# Reading a minibinder interface on glutamyl-tRNA amidotransferase

The binder covers a helical surface of glutamyl-tRNA amidotransferase, where alanine, leucine and methionine side chains lie among charged lysines, arginines and glutamates. It is a 70-residue minibinder that meets this surface with two helices. All structures and binding effects described here are computed, and none has been measured.

Target sequence: MNLTEQINIDIKNAMLAKDAAKLAALRAVKAELLLEASKGGNAEITEEVGQKLVMKLVKQRKDALEIYLTQKRQDLADVEQFQIDVLNTYLPKQMDEAEIRVAVKEIIVQTGASSPSDMGKVMGVATAKLAGKADGKIISAIVKEELAK

Starting binder: SPEQKALDQVAIARLTTELHGKLADVNANVSDGAEARRQKEAIIGYLVPQIDPLELAVDLQEEKERRARQ

Here is the predicted structure of the unmutated complex.
């Protein structure tokens, strides 16, 4: 079942359950799928493109979440977190921080990186290997930490 | 009813065309990502709640028609 079909089914179920908060997240995905479908002249959206669309929506909400937490607006942060949780159900299992750190250490060895000046080299490889499985901000933070040792 | 399904399908087509046009306009005219998100959320919040119930009603009528053929 492709992402478009799954989203439409989940919207139907959320309407029947009267789950307005979940509908808000699902409708954001529906809108992005509509826009993406028009780019390829009605080409079906591949699993890879669909994952990228959902990851973009998650990143937007994580960026807003960070701002709201810094502003001590927990009420707004909770809304963003809930939508992130809904969206994550459409993505492959995400790596936790410990898993990302292990992968980054292996990449540092593989690339021969030894200092913060090598961050660009490490990030290029890490982004490619961890695409779809980890947040780029978390990858970046961990790479910085590991290269500063 | 079949008659109501046909009216709902016309409404879905019109609303979907409006939704696509408004979202595409935001993408074409708004370069700042946070502002584009804000504008798209307003459009989605206004139009998609009008579309989804119509699509549900059409789906239910089609299921009724499919069962009647068995």
């Amino acid at each position: 079942m492709n992402l478009t079909e799954q989203i439409n089914i989940d919207i139907k179920n959320a309407m029947l359950a009267k789950d307005a908060a979940k509908l808000a997240a699902l409708r954001a995905v529906k809108a992005e799928l509509l826009l993406e479908a028009s780019k390829g002249g009605n080409a079906e959206i591949t699993e890879e493109v669909g994952q990228k669309l959902v990851m973009k929506l998650v990143k937007q909400r994580k960026d807003a979440l960070e701002i709201y937490l810094t502003q001590k607006r927990q009420d707004l942060a909770d809304v963003e977190q809930f939508q992130i949780d809904v969206l994550n159900t459409y993505l492959p299992k995400q790596m936790d921080e410990a898993e990302i750190r292990v992968a980054v250490k292996e990449i540092i060895v593989q690339t021969g990186a030894s200092s913060p000046s090598d961050m660009g080299k490490v990030m290029g490889v890490a982004t490619a290997k961890l695409a779809g499985k980890a947040d780029g901000k978390i990858i970046s933070a961990i790479v910085k930490e590991e290269l500063a040792k | 009813s079949p008659e109501q399904k046909a009216l709902d399908q016309v409404a879905i087509a019109r609303l979907t065309t409006e939704l696509h046009g408004k979202l595409a306009d935001v993408n074409a005219n708004v370069s700042d990502g946070a502002e584009a998100r804000r504008q798209k959320e307003a459009i989605i919040g206004y139009l998609v709640p009008q579309i989804d119930p119509l699509e549900l009603a059409v789906d239910l009528q089609e299921e009724k028609e499919r069962r009647a053929r068995q």

The binder's first helix lies against target Ala31, Leu34, Leu35 and Ser38. Its second runs from target Arg61 and Glu80, past Arg27 and Lys30, to Lys12 and Met15. Each round tests one binder substitution against the baseline, the best design up to that point.

## 1. Thr16 to Val

Does Thr16 to Val reduce the binder's affinity for the target?

Prediction: Yes, it reduces it.

Thr16, in the first helix, rests against target Leu34. Valine has nearly the same shape, with a methyl in place of the hydroxyl, and might seem a natural partner for leucine. Yet it makes no lasting contact, and the binder adopts a different pose. The hydroxyl may matter, though the contacts do not show how. Threonine stays.

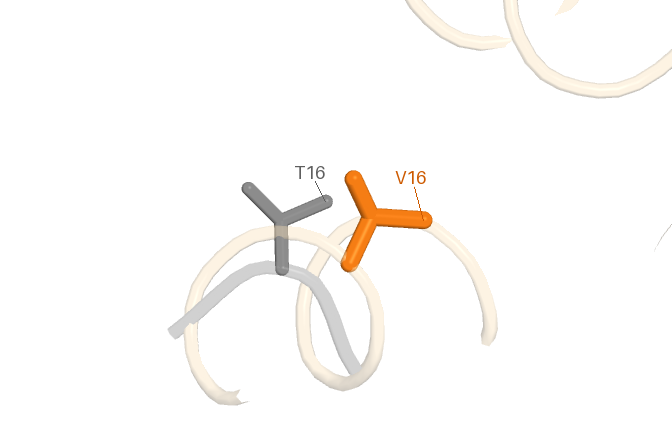
Thr16 to Val, with the old binder laid onto the new pose, the old side chain gray and the new one orange; target residues, blue in other close-ups, are too distant to draw. Throughout, dashed lines are the polar contacts of just the one model drawn; the description keeps to bonds found in a majority of the models.

## 2. Arg37 to Leu

Is binding lost with Arg37 to Leu?

Prediction: Yes, binding declines sharply.

Arg37, in the second helix, forms a salt bridge with target Glu80 and lies against target Arg61, despite their shared positive charge. With leucine, the binder has no reliably modelled position on the target. The reach to Glu80 probably outweighs any repulsion from Arg61, and arginine is retained.

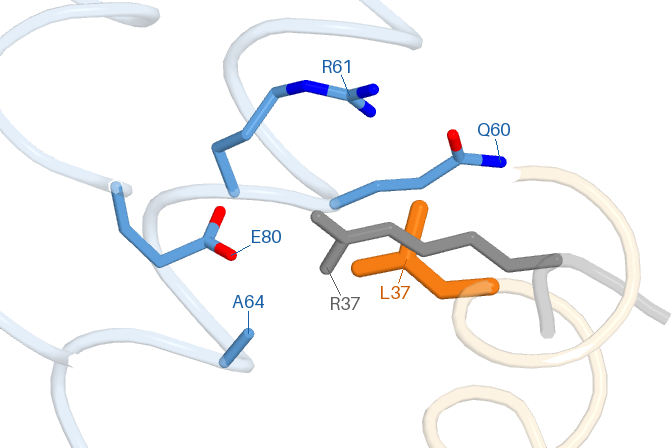
Arg37 to Leu, with target Gln60, Arg61, Ala64 and Glu80.

## 3. Val10 to Ala

How does Val10 to Ala compare with the baseline?

Prediction: It probably outperforms the baseline.

Neither side chain at this first-helix position holds a contact with the target. Elsewhere, binder Lys40 is no longer close to the like-charged target Lys56, and binder Pro53 eases away from target Met15. Alanine suits helices better than branched valine, so the benefit may come from the binder's own fold. Ala10 enters the baseline.

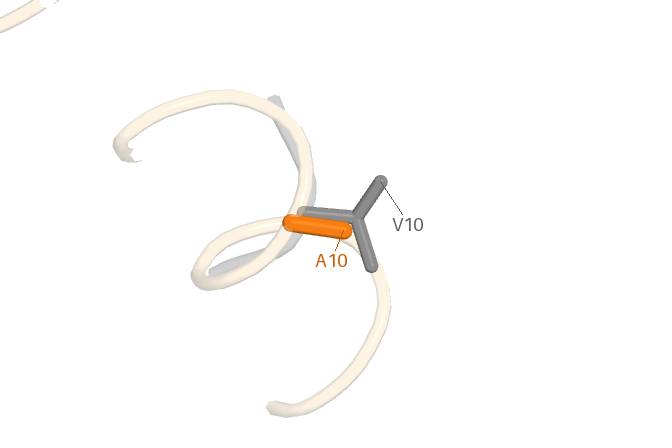
Val10 to Ala, with no target residue near enough to draw.

## 4. Ile44 to Trp

Would Ile44 to Trp help or hurt the interaction?

Prediction: Hurt, by a wide margin.

Ile44, in the second helix, fits against target Arg27 and Ala31. Tryptophan keeps both partners and adds Ala28, but touching more residues need not mean fitting better. Small alanines let a helix approach closely, and the bulky ring system may interfere with that approach. Isoleucine remains.

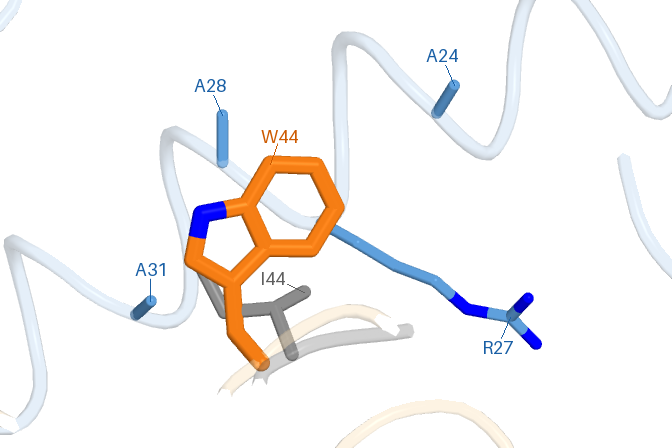
Ile44 to Trp, with target Ala24, Arg27, Ala28 and Ala31.

## 5. Leu23 to Tyr

Does Leu23 to Tyr weaken the binder's hold on the target?

Prediction: Yes, it weakens it greatly.

Leu23, in the first helix, covers target Ala31 and Leu35. Tyrosine keeps only Leu35. Binder Leu19 picks up Ala31 and Ile44 picks up Ala28, while His20 leaves target Leu34 and Lys40 loses its salt bridge to target Glu32. This reshuffling suggests that the long, polar-tipped ring fits the hydrophobic patch poorly. Leucine is kept.

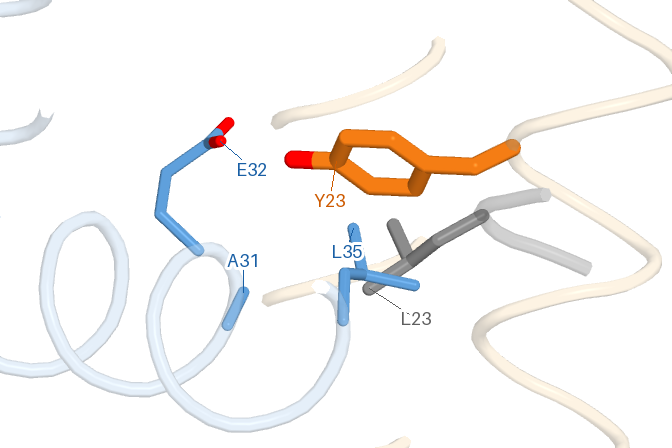
Leu23 to Tyr, with target Ala31, Glu32 and Leu35.

## 6. Arg37 to Leu, alongside Ala10

Is binding lost with Arg37 to Leu now that the baseline carries Ala10?

Prediction: Yes, binding again falls steeply.

Leucine only grazes target Gln60, Arg61 and Ala64, and cannot replace the salt bridge to Glu80. The first helix suffers too: binder Leu19, His20 and Leu23 lose their packing against target Leu34, Ser38 and Ala31, respectively. Arg37 appears to help seat the whole binder, and it stays.

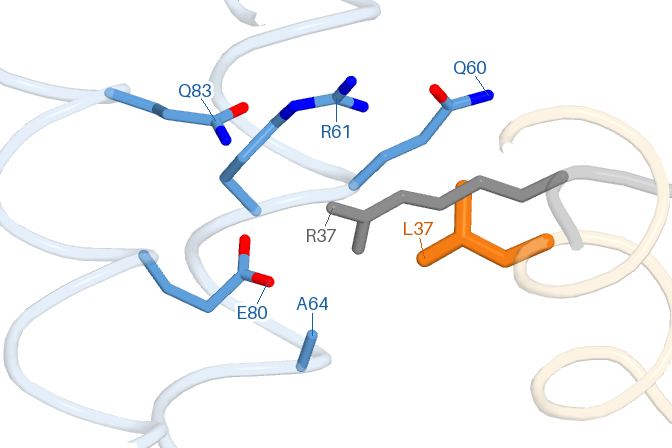
Arg37 to Leu, with target Gln60, Arg61, Ala64, Glu80 and Gln83.

## 7. Thr16 to Ser

How does Thr16 to Ser measure up against the baseline?

Prediction: It probably matches the baseline.

Serine lacks threonine's methyl and merely brushes target Leu34. Binder Lys40 moves back near target Lys56, and Pro53 settles against target Met15 again. Since serine is tolerated and valine is not, a small polar side chain may matter more here than packing against Leu34. The baseline keeps threonine.

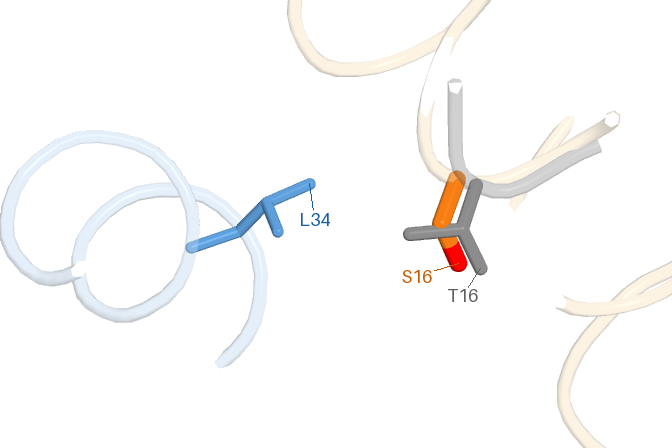
Thr16 to Ser, with target Leu34.

## 8. Pro53 to Arg

Would Pro53 to Arg help or hurt the interaction?

Prediction: Help.

Proline and arginine both make only glancing contact with target Met15, and binder His20 loses its contact with target Leu34, so the interface offers no explanation. Proline cannot donate a backbone hydrogen bond, and replacing it may steady the second helix. Arg53 is carried forward with Ala10.

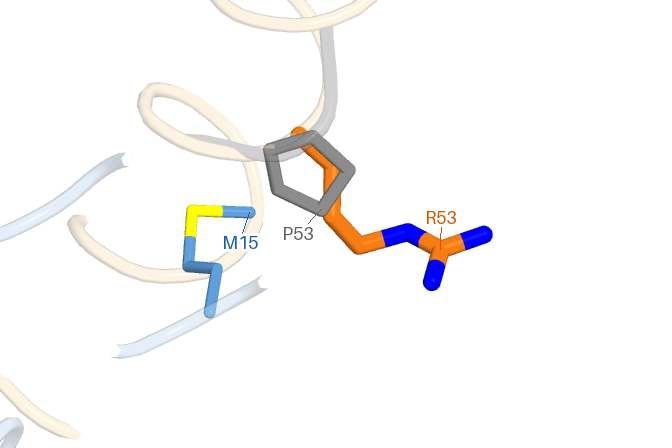
Pro53 to Arg, with target Met15.

## 9. Val48 to Ala

Does Val48 to Ala lower the binder's affinity?

Prediction: No, it raises it.

Val48, in the second helix, lies against target Arg27. Alanine preserves that contact with less bulk, and binder His20 regains target Leu34. The smaller, helix-friendly residue may let the binder settle more comfortably over the arginine. Ala48 joins the baseline.

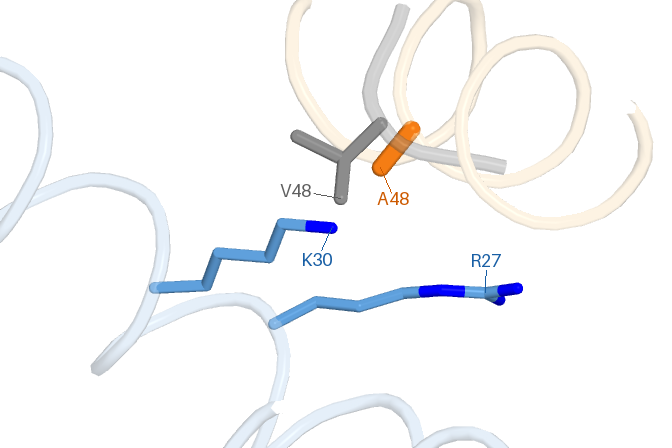
Val48 to Ala, with target Arg27 and Lys30.

## 10. Glu55 to Tyr

Is binding lost with Glu55 to Tyr?

Prediction: No, it is essentially preserved.

Glu55, in the second helix, forms a salt bridge with target Lys30, whereas tyrosine scarcely reaches that lysine. The bridge seems dispensable, perhaps because binder Asp52 also pairs with Lys30. With nothing gained, glutamate stays.

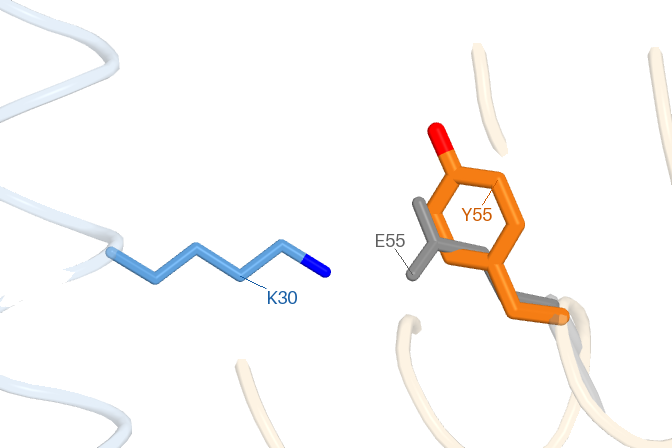
Glu55 to Tyr, with target Lys30.

## 11. Leu23 to Phe

How does Leu23 to Phe fare against the baseline?

Prediction: It probably underperforms the baseline.

Phenylalanine keeps target Ala31 and Leu35 and adds Glu32. As with tyrosine, binder Leu19 gains Ala31 and Ile44 gains Ala28. However, Leu19 and His20 both leave target Leu34, and binder Glu41 loses its salt bridge to target Arg61. Even without a hydroxyl, a ring seems to displace its neighbours, so leucine remains.

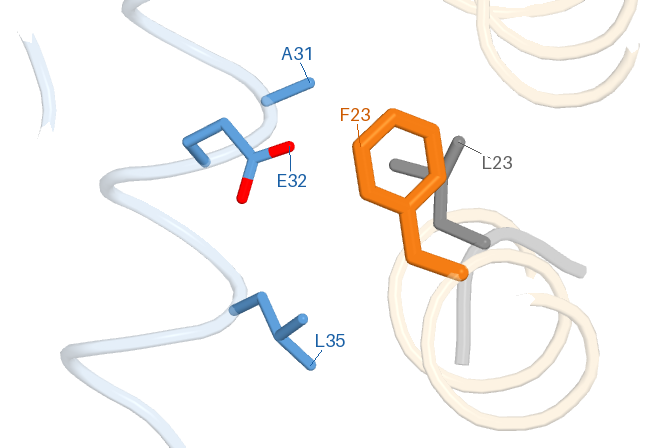
Leu23 to Phe, with target Ala31, Glu32 and Leu35.

## 12. Leu56 to Phe

Would Leu56 to Phe help or hurt the interaction?

Prediction: Neither, really.

Leu56, in the second helix, leans on target Lys12. Phenylalanine extends the contact to Met15 and Leu16. There seems to be room for a ring at this edge of the interface, but the extra hydrophobic contact brings no clear return. The baseline is unchanged.

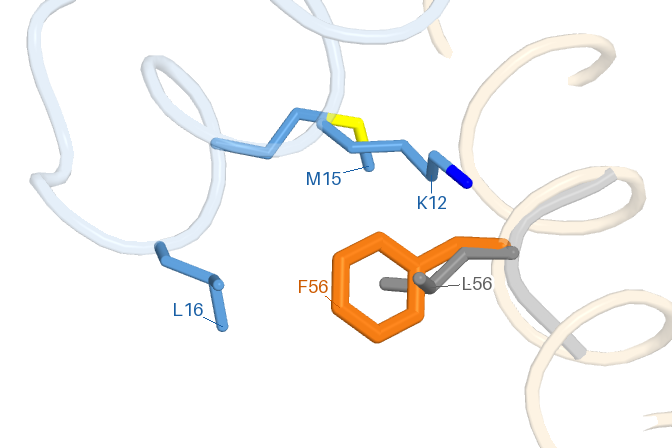
Leu56 to Phe, with target Lys12, Met15 and Leu16.

## 13. Leu56 to Tyr

Does Leu56 to Tyr reduce affinity?

Prediction: No, it leaves it about as is.

Like leucine, tyrosine rests on target Lys12 alone. Three side chains now perform alike here, which suggests a forgiving position where covering the lysine's hydrocarbon stem is enough. Leucine is retained.

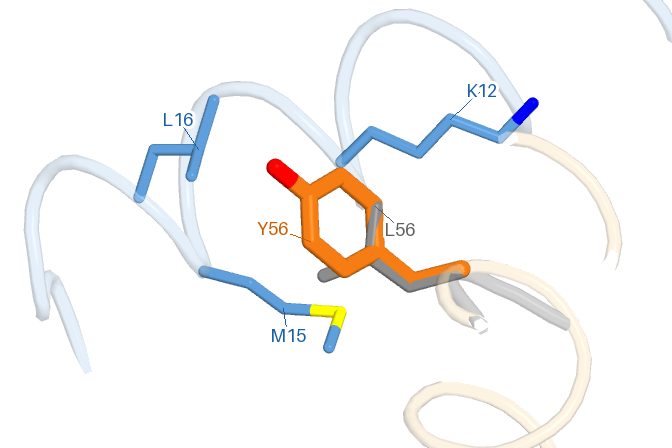
Leu56 to Tyr, with target Lys12, Met15 and Leu16.

## 14. Asp52 to Phe

Is binding lost with Asp52 to Phe?

Prediction: Yes, binding drops substantially.

Asp52, in the second helix, forms salt bridges with both target Arg27 and Lys30 while touching Ile11 and Met15. Phenylalanine forms neither bridge and lies against Asn8, Ile11, Lys12 and Lys30.

The pose shifts, pulling binder Thr16, Leu19 and His20 off target Leu34. New contacts from binder Leu23 and Asn27 to target Ser38, and from binder Arg37 to target Glu32, do not compensate. A compact negative charge between two positive ones probably fixes the binder's alignment. Aspartate stays.

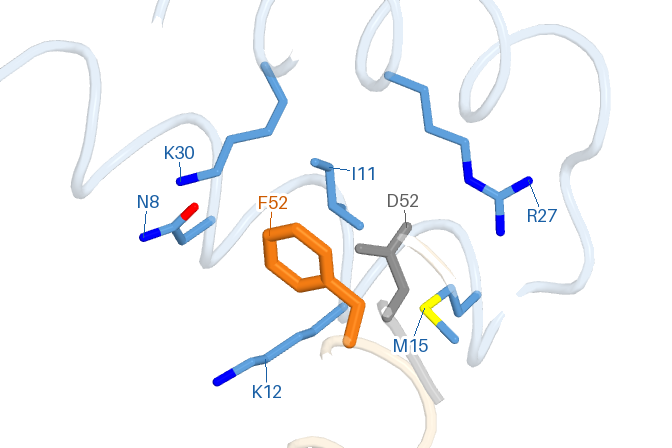
Asp52 to Phe, with target Asn8, Ile11, Lys12, Met15, Arg27 and Lys30.

## 15. Leu23 to Arg

How does Leu23 to Arg compare with the baseline?

Prediction: It probably falls far short of the baseline.

Arginine brings a long, charged side chain to the place where leucine covers target Ala31 and Leu35, and no dependable binding arrangement emerges. Together with the two aromatic variants, this suggests that the site prefers a moderately sized aliphatic residue. Leucine is kept.

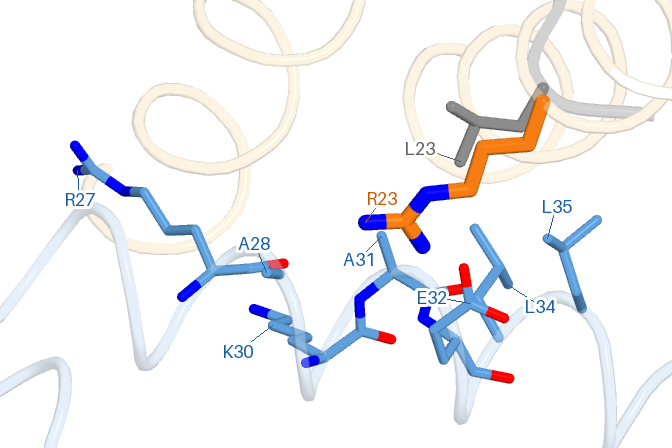
Leu23 to Arg, with the variant laid onto the earlier design's pose beside target Arg27, Ala28, Lys30, Ala31, Glu32, Leu34 and Leu35.

## 16. Glu55 to Gln

Would Glu55 to Gln help or hurt the interaction?

Prediction: Neither to any clear degree.

Glutamine keeps glutamate's size but removes its charge. The salt bridge to target Lys30 disappears, and no persistent contact replaces it. As with tyrosine, the indifference suggests that this bridge contributes little. Glutamate remains.

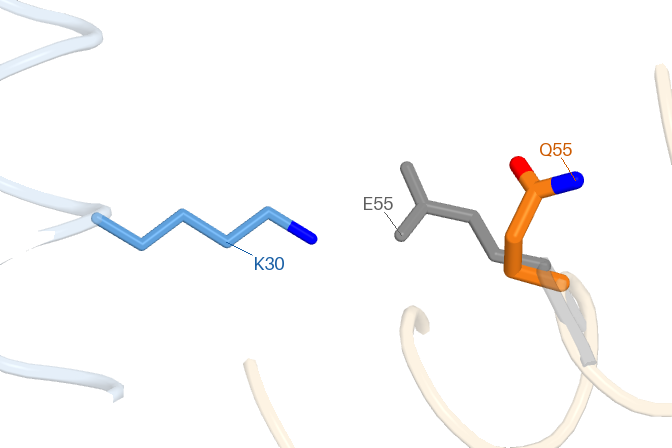
Glu55 to Gln, with target Lys30.

## The resulting design

The best design combines Val10 to Ala, Pro53 to Arg and Val48 to Ala. It is predicted to bind far better than the starting binder, with a confidently modelled interface.

Final binder: SPEQKALDQAAIARLTTELHGKLADVNANVSDGAEARRQKEAIIGYLAPQIDRLELAVDLQEEKERRARQ

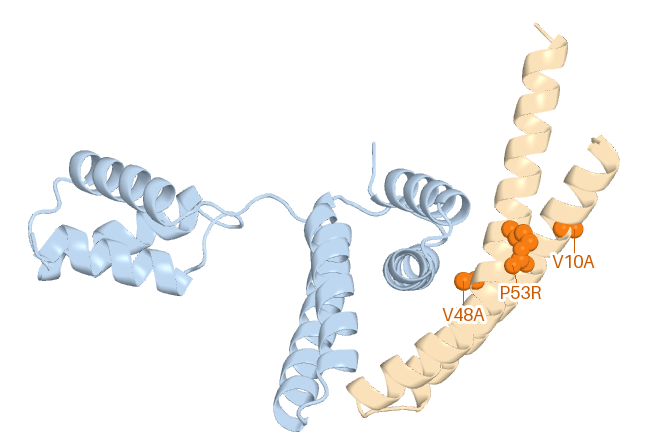
The whole final complex, with the target pale blue, the binder pale orange and the side chains that differ from the start as orange spheres.

## What this target wants from a binder

The predictions favor a close-fitting hydrophobic centre, with binder Leu23 over target Ala31 and Leu35, and binder Ile44 against target Arg27 and Ala31. They also favor two charged anchors: binder Arg37 reaching target Glu80, and binder Asp52 pairing with target Arg27 and Lys30.

Binder Leu19, His20 and Pro49 add packing, while Lys40, Glu41 and Asp59 form salt bridges to target Glu32, Arg61 and Lys12, respectively. None of these binder positions is varied, so their individual importance is unknown.

Elsewhere in the binder, the predictions favor threonine or serine at 16, alanine at 10 and 48, and arginine over proline at 53. The last three choices add no direct contacts of their own and may work by supporting the helices. Positions 55 and 56 tolerate every alternative tried.

The changes predicted to harm binding, and so best avoided, are aromatic rings or arginine at 23, tryptophan at 44, valine at 16, and hydrophobic replacements for the charged anchors at 37 and 52.